# A helical minibinder against a wheat jacalin-type lectin domain

The starting design is a 94-residue minibinder that lays its second and third helices across strands and adjoining loops of a jacalin-type lectin domain-containing protein from Triticum (wheat).

Target sequence: MSKPVKIGPWGGDGGEPRDIEYTPFALVGVAVRSGDAINGVRFTYVDTSGNLHEEEWGGSEAEKFEELLLQELEYVEEISGTYGSPPESYVTSLELVTNKGRTIRGGTAGSGGSFNVPLVSARIIGFFGAAGTTYIDSFGIYVGFAA

Starting binder: GPEELVARARAFVDPLVSSPEARAEFSRIVRKFLDNQRKLQENRGAFTENQFRALIEIVYNGLFRLLVQFARRHIGGGGHVELAEEIVSFIRSQ

The predicted pose of the binder on its target:
């Protein structure tokens, strides 16, 4: 399996850095906490040694919680989102789409900017960025290839 | 336009497959690739130069892999990797 590629991050300069400790092999699940913006994310991945790891970043309070527990042969193949303008430069919306057409989405469109990463036969297998106690300040992805 | 490119790419496989379903599958693979490439170009400003180049190669590698799988499923004999390489090379040249 080729080394994962880091793409992004998108958002602002606030919060504290967040990254994963182990080389990701596959995403197992992802959840988004949101309201008017993206408050937090939680995800579980398998590393290249076969061990599971869970990350939870940002705030724990939100109006909405959406979760995808990925099915067999299911992977996230597209992400899109928006972020705000300074000084409120945090991630305002996210949408994740699987190869089976399932989605999670949260937040509301921001005025700062947007991003979209559509993939063919490649998959999103992990995340990085920055977060504080309330928001995801910036958010990026690890892209891997099918084995 | 995109449909013209799909039609021209079909020339590589139409003589080698007899099934209308296989021909439609091929067109869907190429169309999905072109849609994704268009989206990446439209969102170029969201990426560094190095990231954009990496994403373009990821999308081309995805096309290549789907074409090899398509060829193995629908085309007898060998030369599947070579056919996929030829089709990808054609598409890159457009």
């Amino acid at each position: 399996m080729s080394k994962p590629v880091k793409i992004g991050p998108w958002g602002g300069d606030g919060g504290e850095p967040r990254d994963i400790e182990y080389t990701p092999f596959a995403l197992v699940g992802v959840a988004v906490r949101s309201g008017d913006a993206i408050n937090g994310v939680r995800f579980t991945y398998v590393d290249t040694s076969g061990n599971l790891h869970e990350e939870e970043w940002g705030g724990s309070e939100a109006e909405k919680f959406e979760e995808l527990l990925l099915q067999e042969l299911e992977y996230v193949e597209e992400i899109s989102g928006t972020y705000g303008s300074p000084p409120e430069s945090y991630v305002t919306s996210l949408e994740l789409v699987t190869n089976k057409g399932r989605t999670i989405r949260g937040g509301t469109a921001g005025s700062g900017g947007s991003f979209n990463v559509p993939l063919v036969s490649a998959r999103i297998i992990g995340f990085f960025g920055a977060a504080g106690t309330t928001y995801i300040d910036s958010f990026g992805i690890y892209v891997g290839f099918a084995a | 336009g995109p449909e013209e490119l799909v039609a021209r790419a079909r020339a590589f496989v139409d003589p080698l497959v007899s099934s209308p379903e296989a021909r439609a599958e091929f067109s869907r693979i190429v169309r999905k690739f072109l849609d994704n490439q268009r989206k990446l170009q439209e969102n170029r400003g969201a990426f560094t130069e190095n990231q954009f180049r990496a994403l373009i190669e990821i999308v081309y590698n995805g096309l290549f892999r789907l074409l090899v799988q398509f060829a193995r499923r629908h085309i007898g004999g060998g030369g599947h990797v070579e056919l996929a390489e030829e089709i990808v090379s054609f598409i890159r040249s457009q």

From helix 2, Lys32 and Lys39 form salt bridges with the target's Glu77 and Glu78, while Asn36 and Leu40 rest on its Pro118. Phe47, in the binder's connecting loop, lies against target Ile7, Trp10 and Val117. Helix 3 continues over a largely nonpolar target surface that includes Ile7, Val120 and Phe145.

All structures and binding effects described here are computed, not measured in a laboratory. Each mutant is made from the baseline, the best design so far, and compared with it.

## 1. R65D

Arg65, in binder helix 3, donates a hydrogen bond to the backbone of target Ala146. With aspartate in its place, predicted affinity increases greatly, and R65D enters the baseline.

Asp65 only grazes target Ser121 and Ala146, so direct contacts do not explain the gain. A shorter side chain or a negative charge may suit these surroundings better.

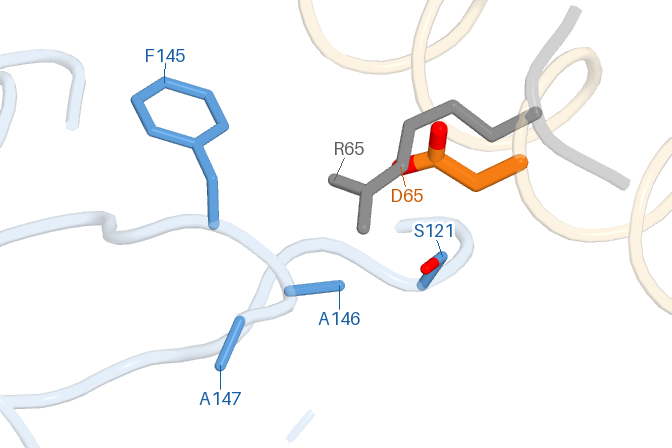
R65D, with the old side chain in gray, the new one in orange, and target Ser121, Phe145, Ala146 and Ala147 in blue. Here and below, any dashes link polar atoms that lie close in one sampled model; only those that persist from model to model count as bonds in the text.

## 2. L40G + F47Y

Leu40 in helix 2 covers target Pro118, and the loop residue Phe47 meets target Ile7, Trp10 and Val117. Changing both decreases predicted affinity sharply, and the pair is dropped.

The mutant has no reliably modelled binding position. Glycine removes a nonpolar side chain and may loosen the helix, while tyrosine brings a hydroxyl to a hydrophobic patch. Either could be responsible.

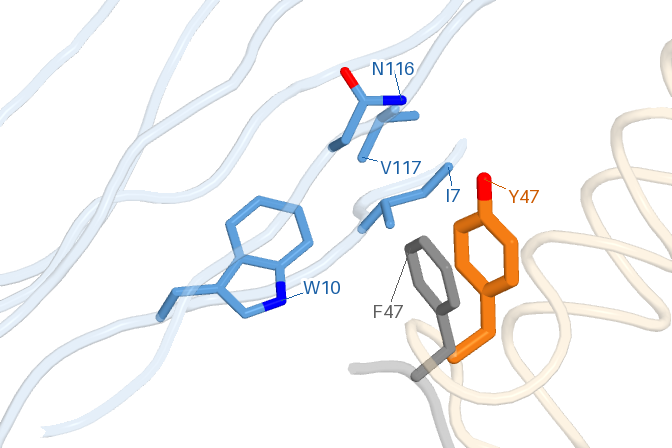
F47Y beside target Ile7, Trp10, Asn116 and Val117.

## 3. Q51R

Gln51 in helix 3 lies against target Ile7 and hydrogen-bonds to the backbone of neighboring Gly8. Arginine brings a large decrease in predicted affinity, so glutamine stays.

How this mutant would sit is uncertain. A longer, charged side chain probably cannot reproduce the amide's fit to the target backbone.

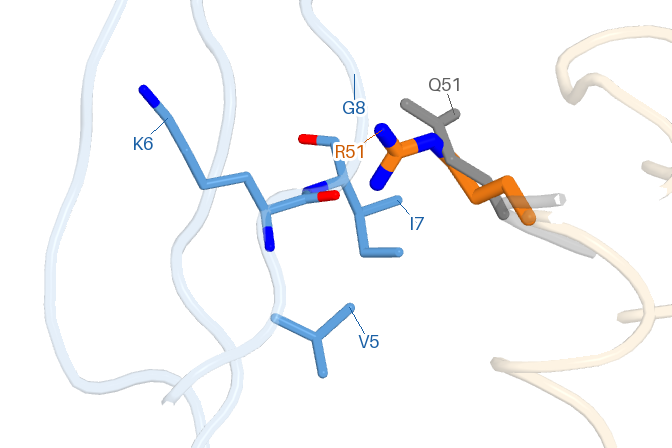
Q51R laid onto the baseline's pose, near target Val5, Lys6, Ile7 and Gly8.

## 4. K32Y

Lys32 in helix 2 pairs with target Glu77. Predicted affinity decreases steeply with tyrosine, and the baseline keeps lysine.

No dependable arrangement of the complex emerges. Loss of the salt bridge is a likely cause, although the ring's bulk may also matter.

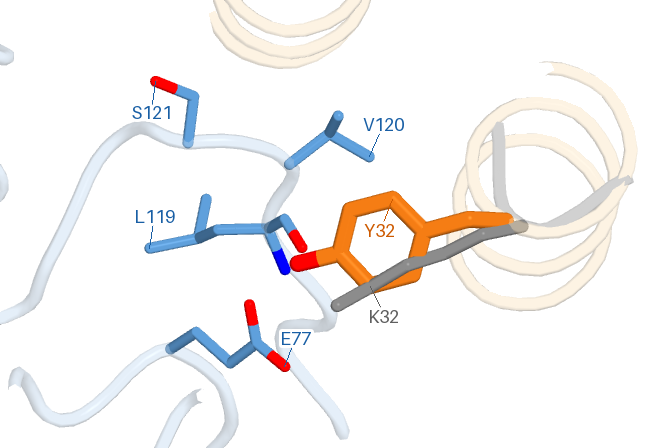
K32Y superimposed on the baseline's pose, with target Glu77, Leu119, Val120 and Ser121.

## 5. N36Q

Asn36 in helix 2 touches target Pro118 and Val120 and hydrogen-bonds to the backbone of Leu119 between them. Lengthening it to glutamine leaves predicted affinity about the same, and the mutation is not adopted.

Gln36 preserves these contacts and adds a hydrogen bond to target Glu78. That bond may only repay the cost of displacing water and ordering a more flexible side chain.

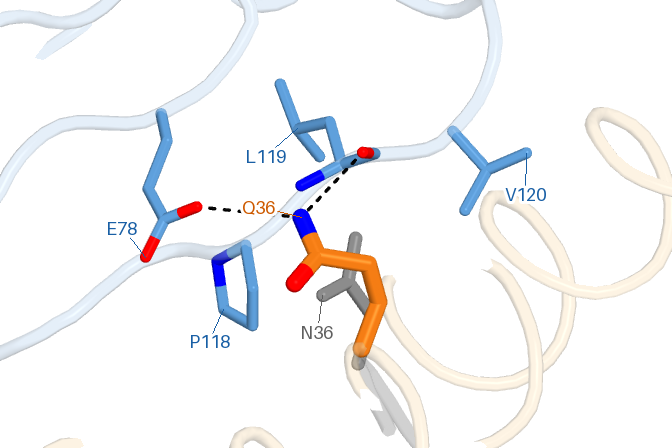
N36Q with target Glu78, Pro118, Leu119 and Val120.

## 6. I58R

In the baseline, Ile58 of helix 3 nestles among target Val5, Val143 and Phe145. Arginine here decreases predicted affinity greatly and is set aside.

The binder can no longer be placed with confidence. This nonpolar cluster presumably offers a charged group little compensation for leaving water.

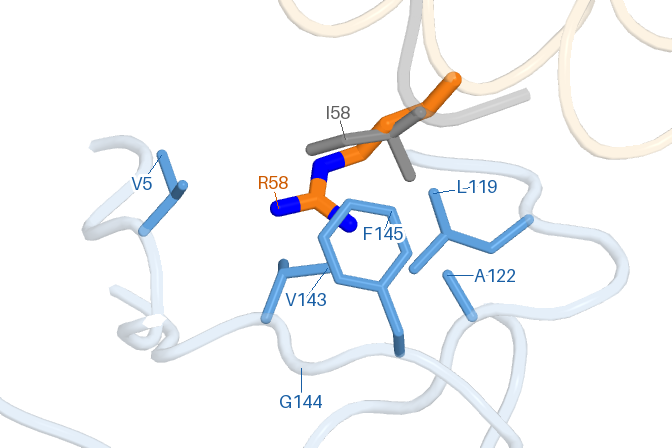
I58R among target residues including Val5, Leu119, Val143 and Phe145.

## 7. A46M + I58M

Ala46, at the end of helix 2, touches target Phe115 and hydrogen-bonds through its backbone to target Trp10. Ile58 meets the target's Val5, Val143 and Phe145. With methionine at both positions, predicted affinity decreases sharply, and neither is kept.

The modelled placement is unreliable. Methionine might crowd the space around position 46 or fit less snugly than isoleucine at 58, but the effects cannot be separated.

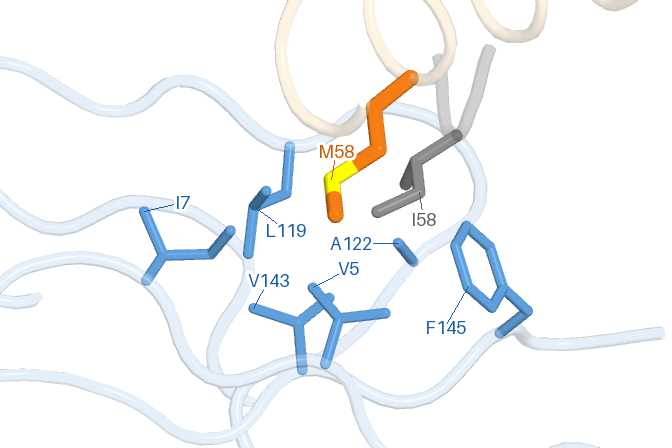
I58M near target residues including Val5, Ile7, Val143 and Phe145.

## 8. I58L

This mutation exchanges Ile58, the partner of target Val5, Val143 and Phe145, for its isomer. The result is a large decrease in predicted affinity, and isoleucine remains.

No well-defined binding mode is found. Because leucine has similar size and hydrophobicity, the loss suggests that the position of the side chain's branch matters.

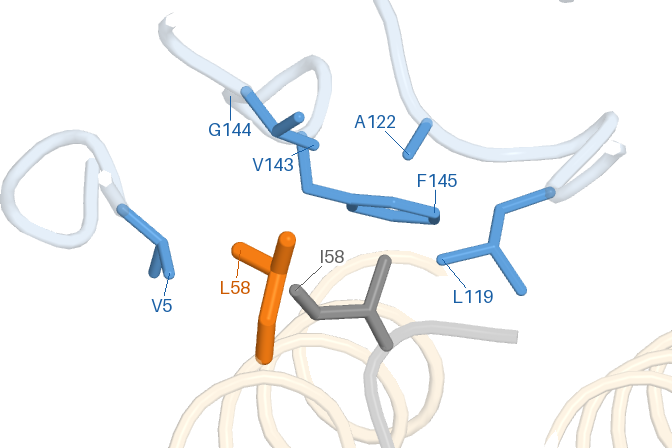
I58L with target residues including Val5, Ala122, Val143 and Phe145.

## 9. D35R

Asp35 in helix 2 has no persistent contact with the target. Reversing its charge increases predicted affinity, and D35R joins R65D in the baseline.

Arg35 also lacks a steady partner in this model, and binder Lys39 loses its packing against target Pro118. The contacts leave the gain unexplained, though a positive charge may complement the target's Glu77 and Glu78 from a distance.

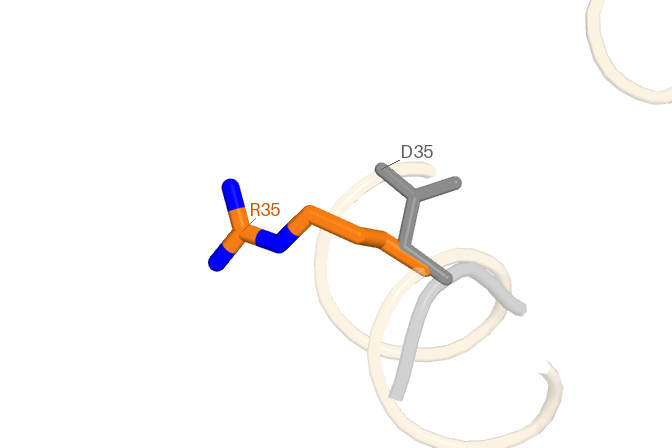
D35R, with no target residue close enough to be drawn.

## 10. F33V

Phe33 in helix 2 only brushes target Val120. Predicted affinity is essentially unchanged with valine, so the baseline retains phenylalanine.

Val33 packs against target Val120, but binder Val59 loses its contact with that residue, and binder Ile58 its contact with target Val5. The gain and losses plausibly cancel.

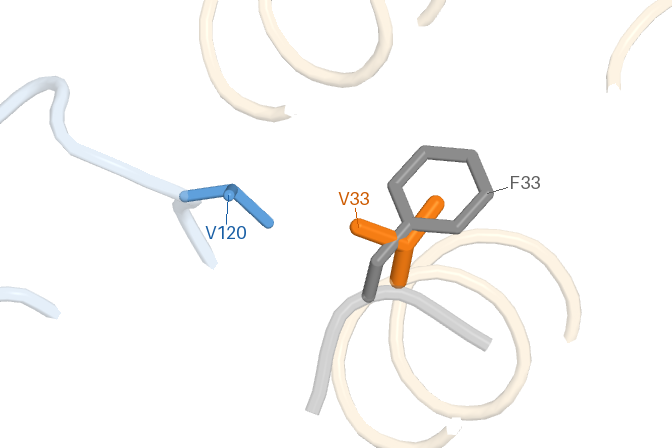
F33V next to target Val120.

## 11. V59P + L66F

Val59 and Leu66, both in helix 3, rest on target Val120, and Leu66 also reaches target Ser121. Together the mutations decrease predicted affinity steeply and are discarded.

The mutant's position on the target is unresolved. Proline may disrupt the helix and phenylalanine may be too bulky, but neither is tested alone.

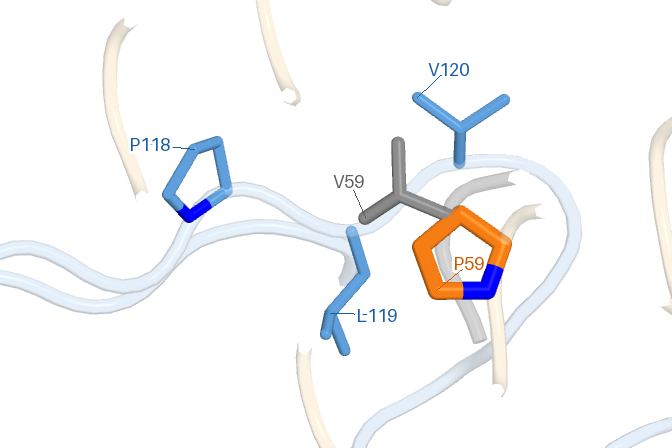
V59P alongside target Pro118, Leu119 and Val120.

## 12. K39D

Lys39 in helix 2 forms a salt bridge with target Glu78. When it becomes aspartate, predicted affinity decreases greatly, and the baseline stands.

There is no trustworthy model of the new contacts. The charge reversal probably turns attraction to the glutamate into repulsion.

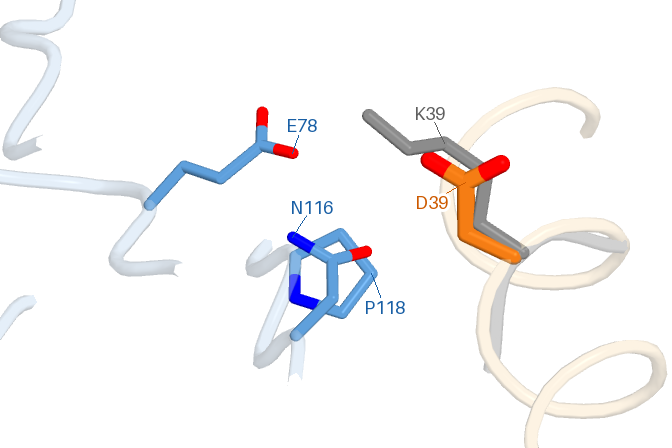
K39D overlaid on the baseline's pose, with target Glu78, Asn116 and Pro118.

## 13. N36A + V59N

Asn36 in helix 2 contacts target Pro118, Val120 and the Leu119 backbone, while Val59 meets target Val120 from helix 3. Predicted affinity increases with this pair, and both mutations are carried forward.

Asn59 hydrogen-bonds to the target backbone at Pro118 and Val120 and packs against its Leu119 and Val120. Ala36 keeps only the contact with target Pro118. Elsewhere, binder Lys39 returns to that proline, and binder Asp65 loses a hydrogen bond it had made to target Ser121.

In effect, an amide moves from one helix to the other, where it may meet the target backbone better while alanine leaves it room. The credit belongs to the pair.

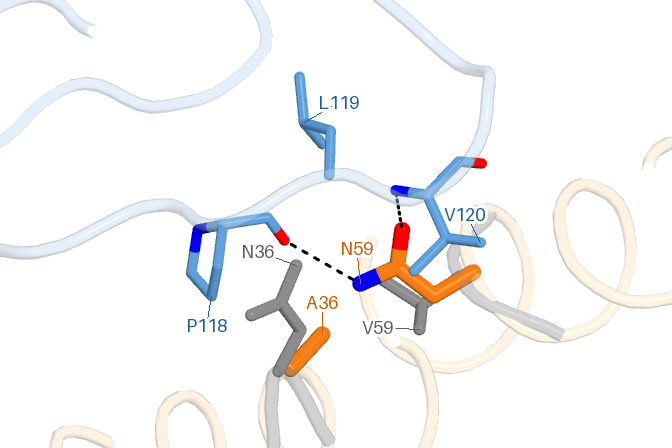
N36A + V59N with target Pro118, Leu119 and Val120.

## 14. I58R

In the updated baseline, Ile58 still sits against target Val5, Val143 and Phe145. Arginine decreases predicted affinity, less severely than in mutant 6, and is not retained.

Of those target partners, Arg58 keeps only Phe145. The lost packing supports the inference that this site prefers isoleucine's compact, nonpolar shape.

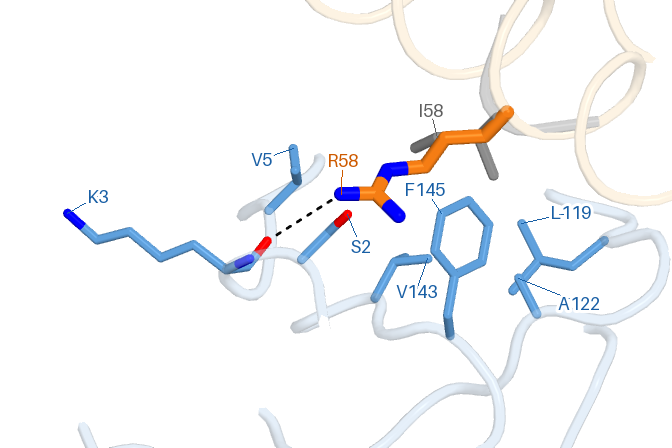
I58R amid target residues including Lys3, Val5, Val143 and Phe145.

## 15. L55Y

Leu55 in helix 3 spans target Ile7 and Val117. Tyrosine causes a large decrease in predicted affinity, so leucine stays.

Tyr55 keeps target Val117 and hydrogen-bonds to the backbone of target Pro118, but leaves Ile7. Binder Asn43 gains a hydrogen bond to the backbone of target Asn116. Meanwhile, target Pro118 loses its packing with binder Leu40 and its hydrogen bond with binder Asn59, and binder Gln51 comes off target Ile7. The larger ring seems to gain polar contacts at the expense of the surrounding fit.

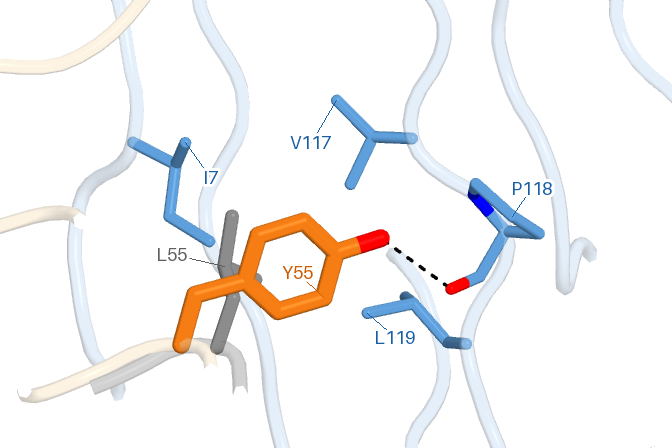
L55Y beside target Ile7, Val117, Pro118 and Leu119.

## What this target wants from a binder

The best design is mutant 13, carrying D35R + N36A + V59N + R65D. Its predicted affinity is far above that of the start, and its interface is modelled with confidence.

Final binder: GPEELVARARAFVDPLVSSPEARAEFSRIVRKFLRAQRKLQENRGAFTENQFRALIEINYNGLFDLLVQFARRHIGGGGHVELAEEIVSFIRSQ

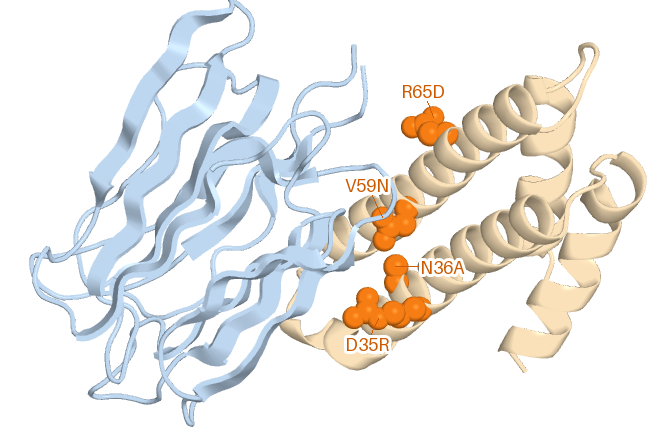
The final complex, with the target in pale blue, the binder in pale orange, and side chains that differ from the start as orange spheres.

The predictions favor a closely fitted nonpolar core. Binder Ile58 suits target Val5, Val143 and Phe145, while binder Phe47 and Leu55 cover target Ile7 and Val117. Binder Leu40, Ala46 and Leu66 extend the packing, although they, like Phe47, are changed only in pairs.

They also favor neutral amides that reach the target backbone: binder Gln51, and Asn59 accompanied by a small Ala36. Helix 2 does best with positive residues at 32, 35 and 39. In the final model, Lys32 pairs with target Glu77, Arg35 now pairs with target Glu78, and Lys39 rests on target Pro118. At binder position 65, aspartate is strongly preferred to arginine, for unclear reasons.

The predictions argue against tyrosine at binder positions 32 or 55, an acid at 39, arginine at 51 or 58, and even leucine at 58. An added hydrogen bond does not by itself increase predicted affinity, particularly when it disturbs the packing around it.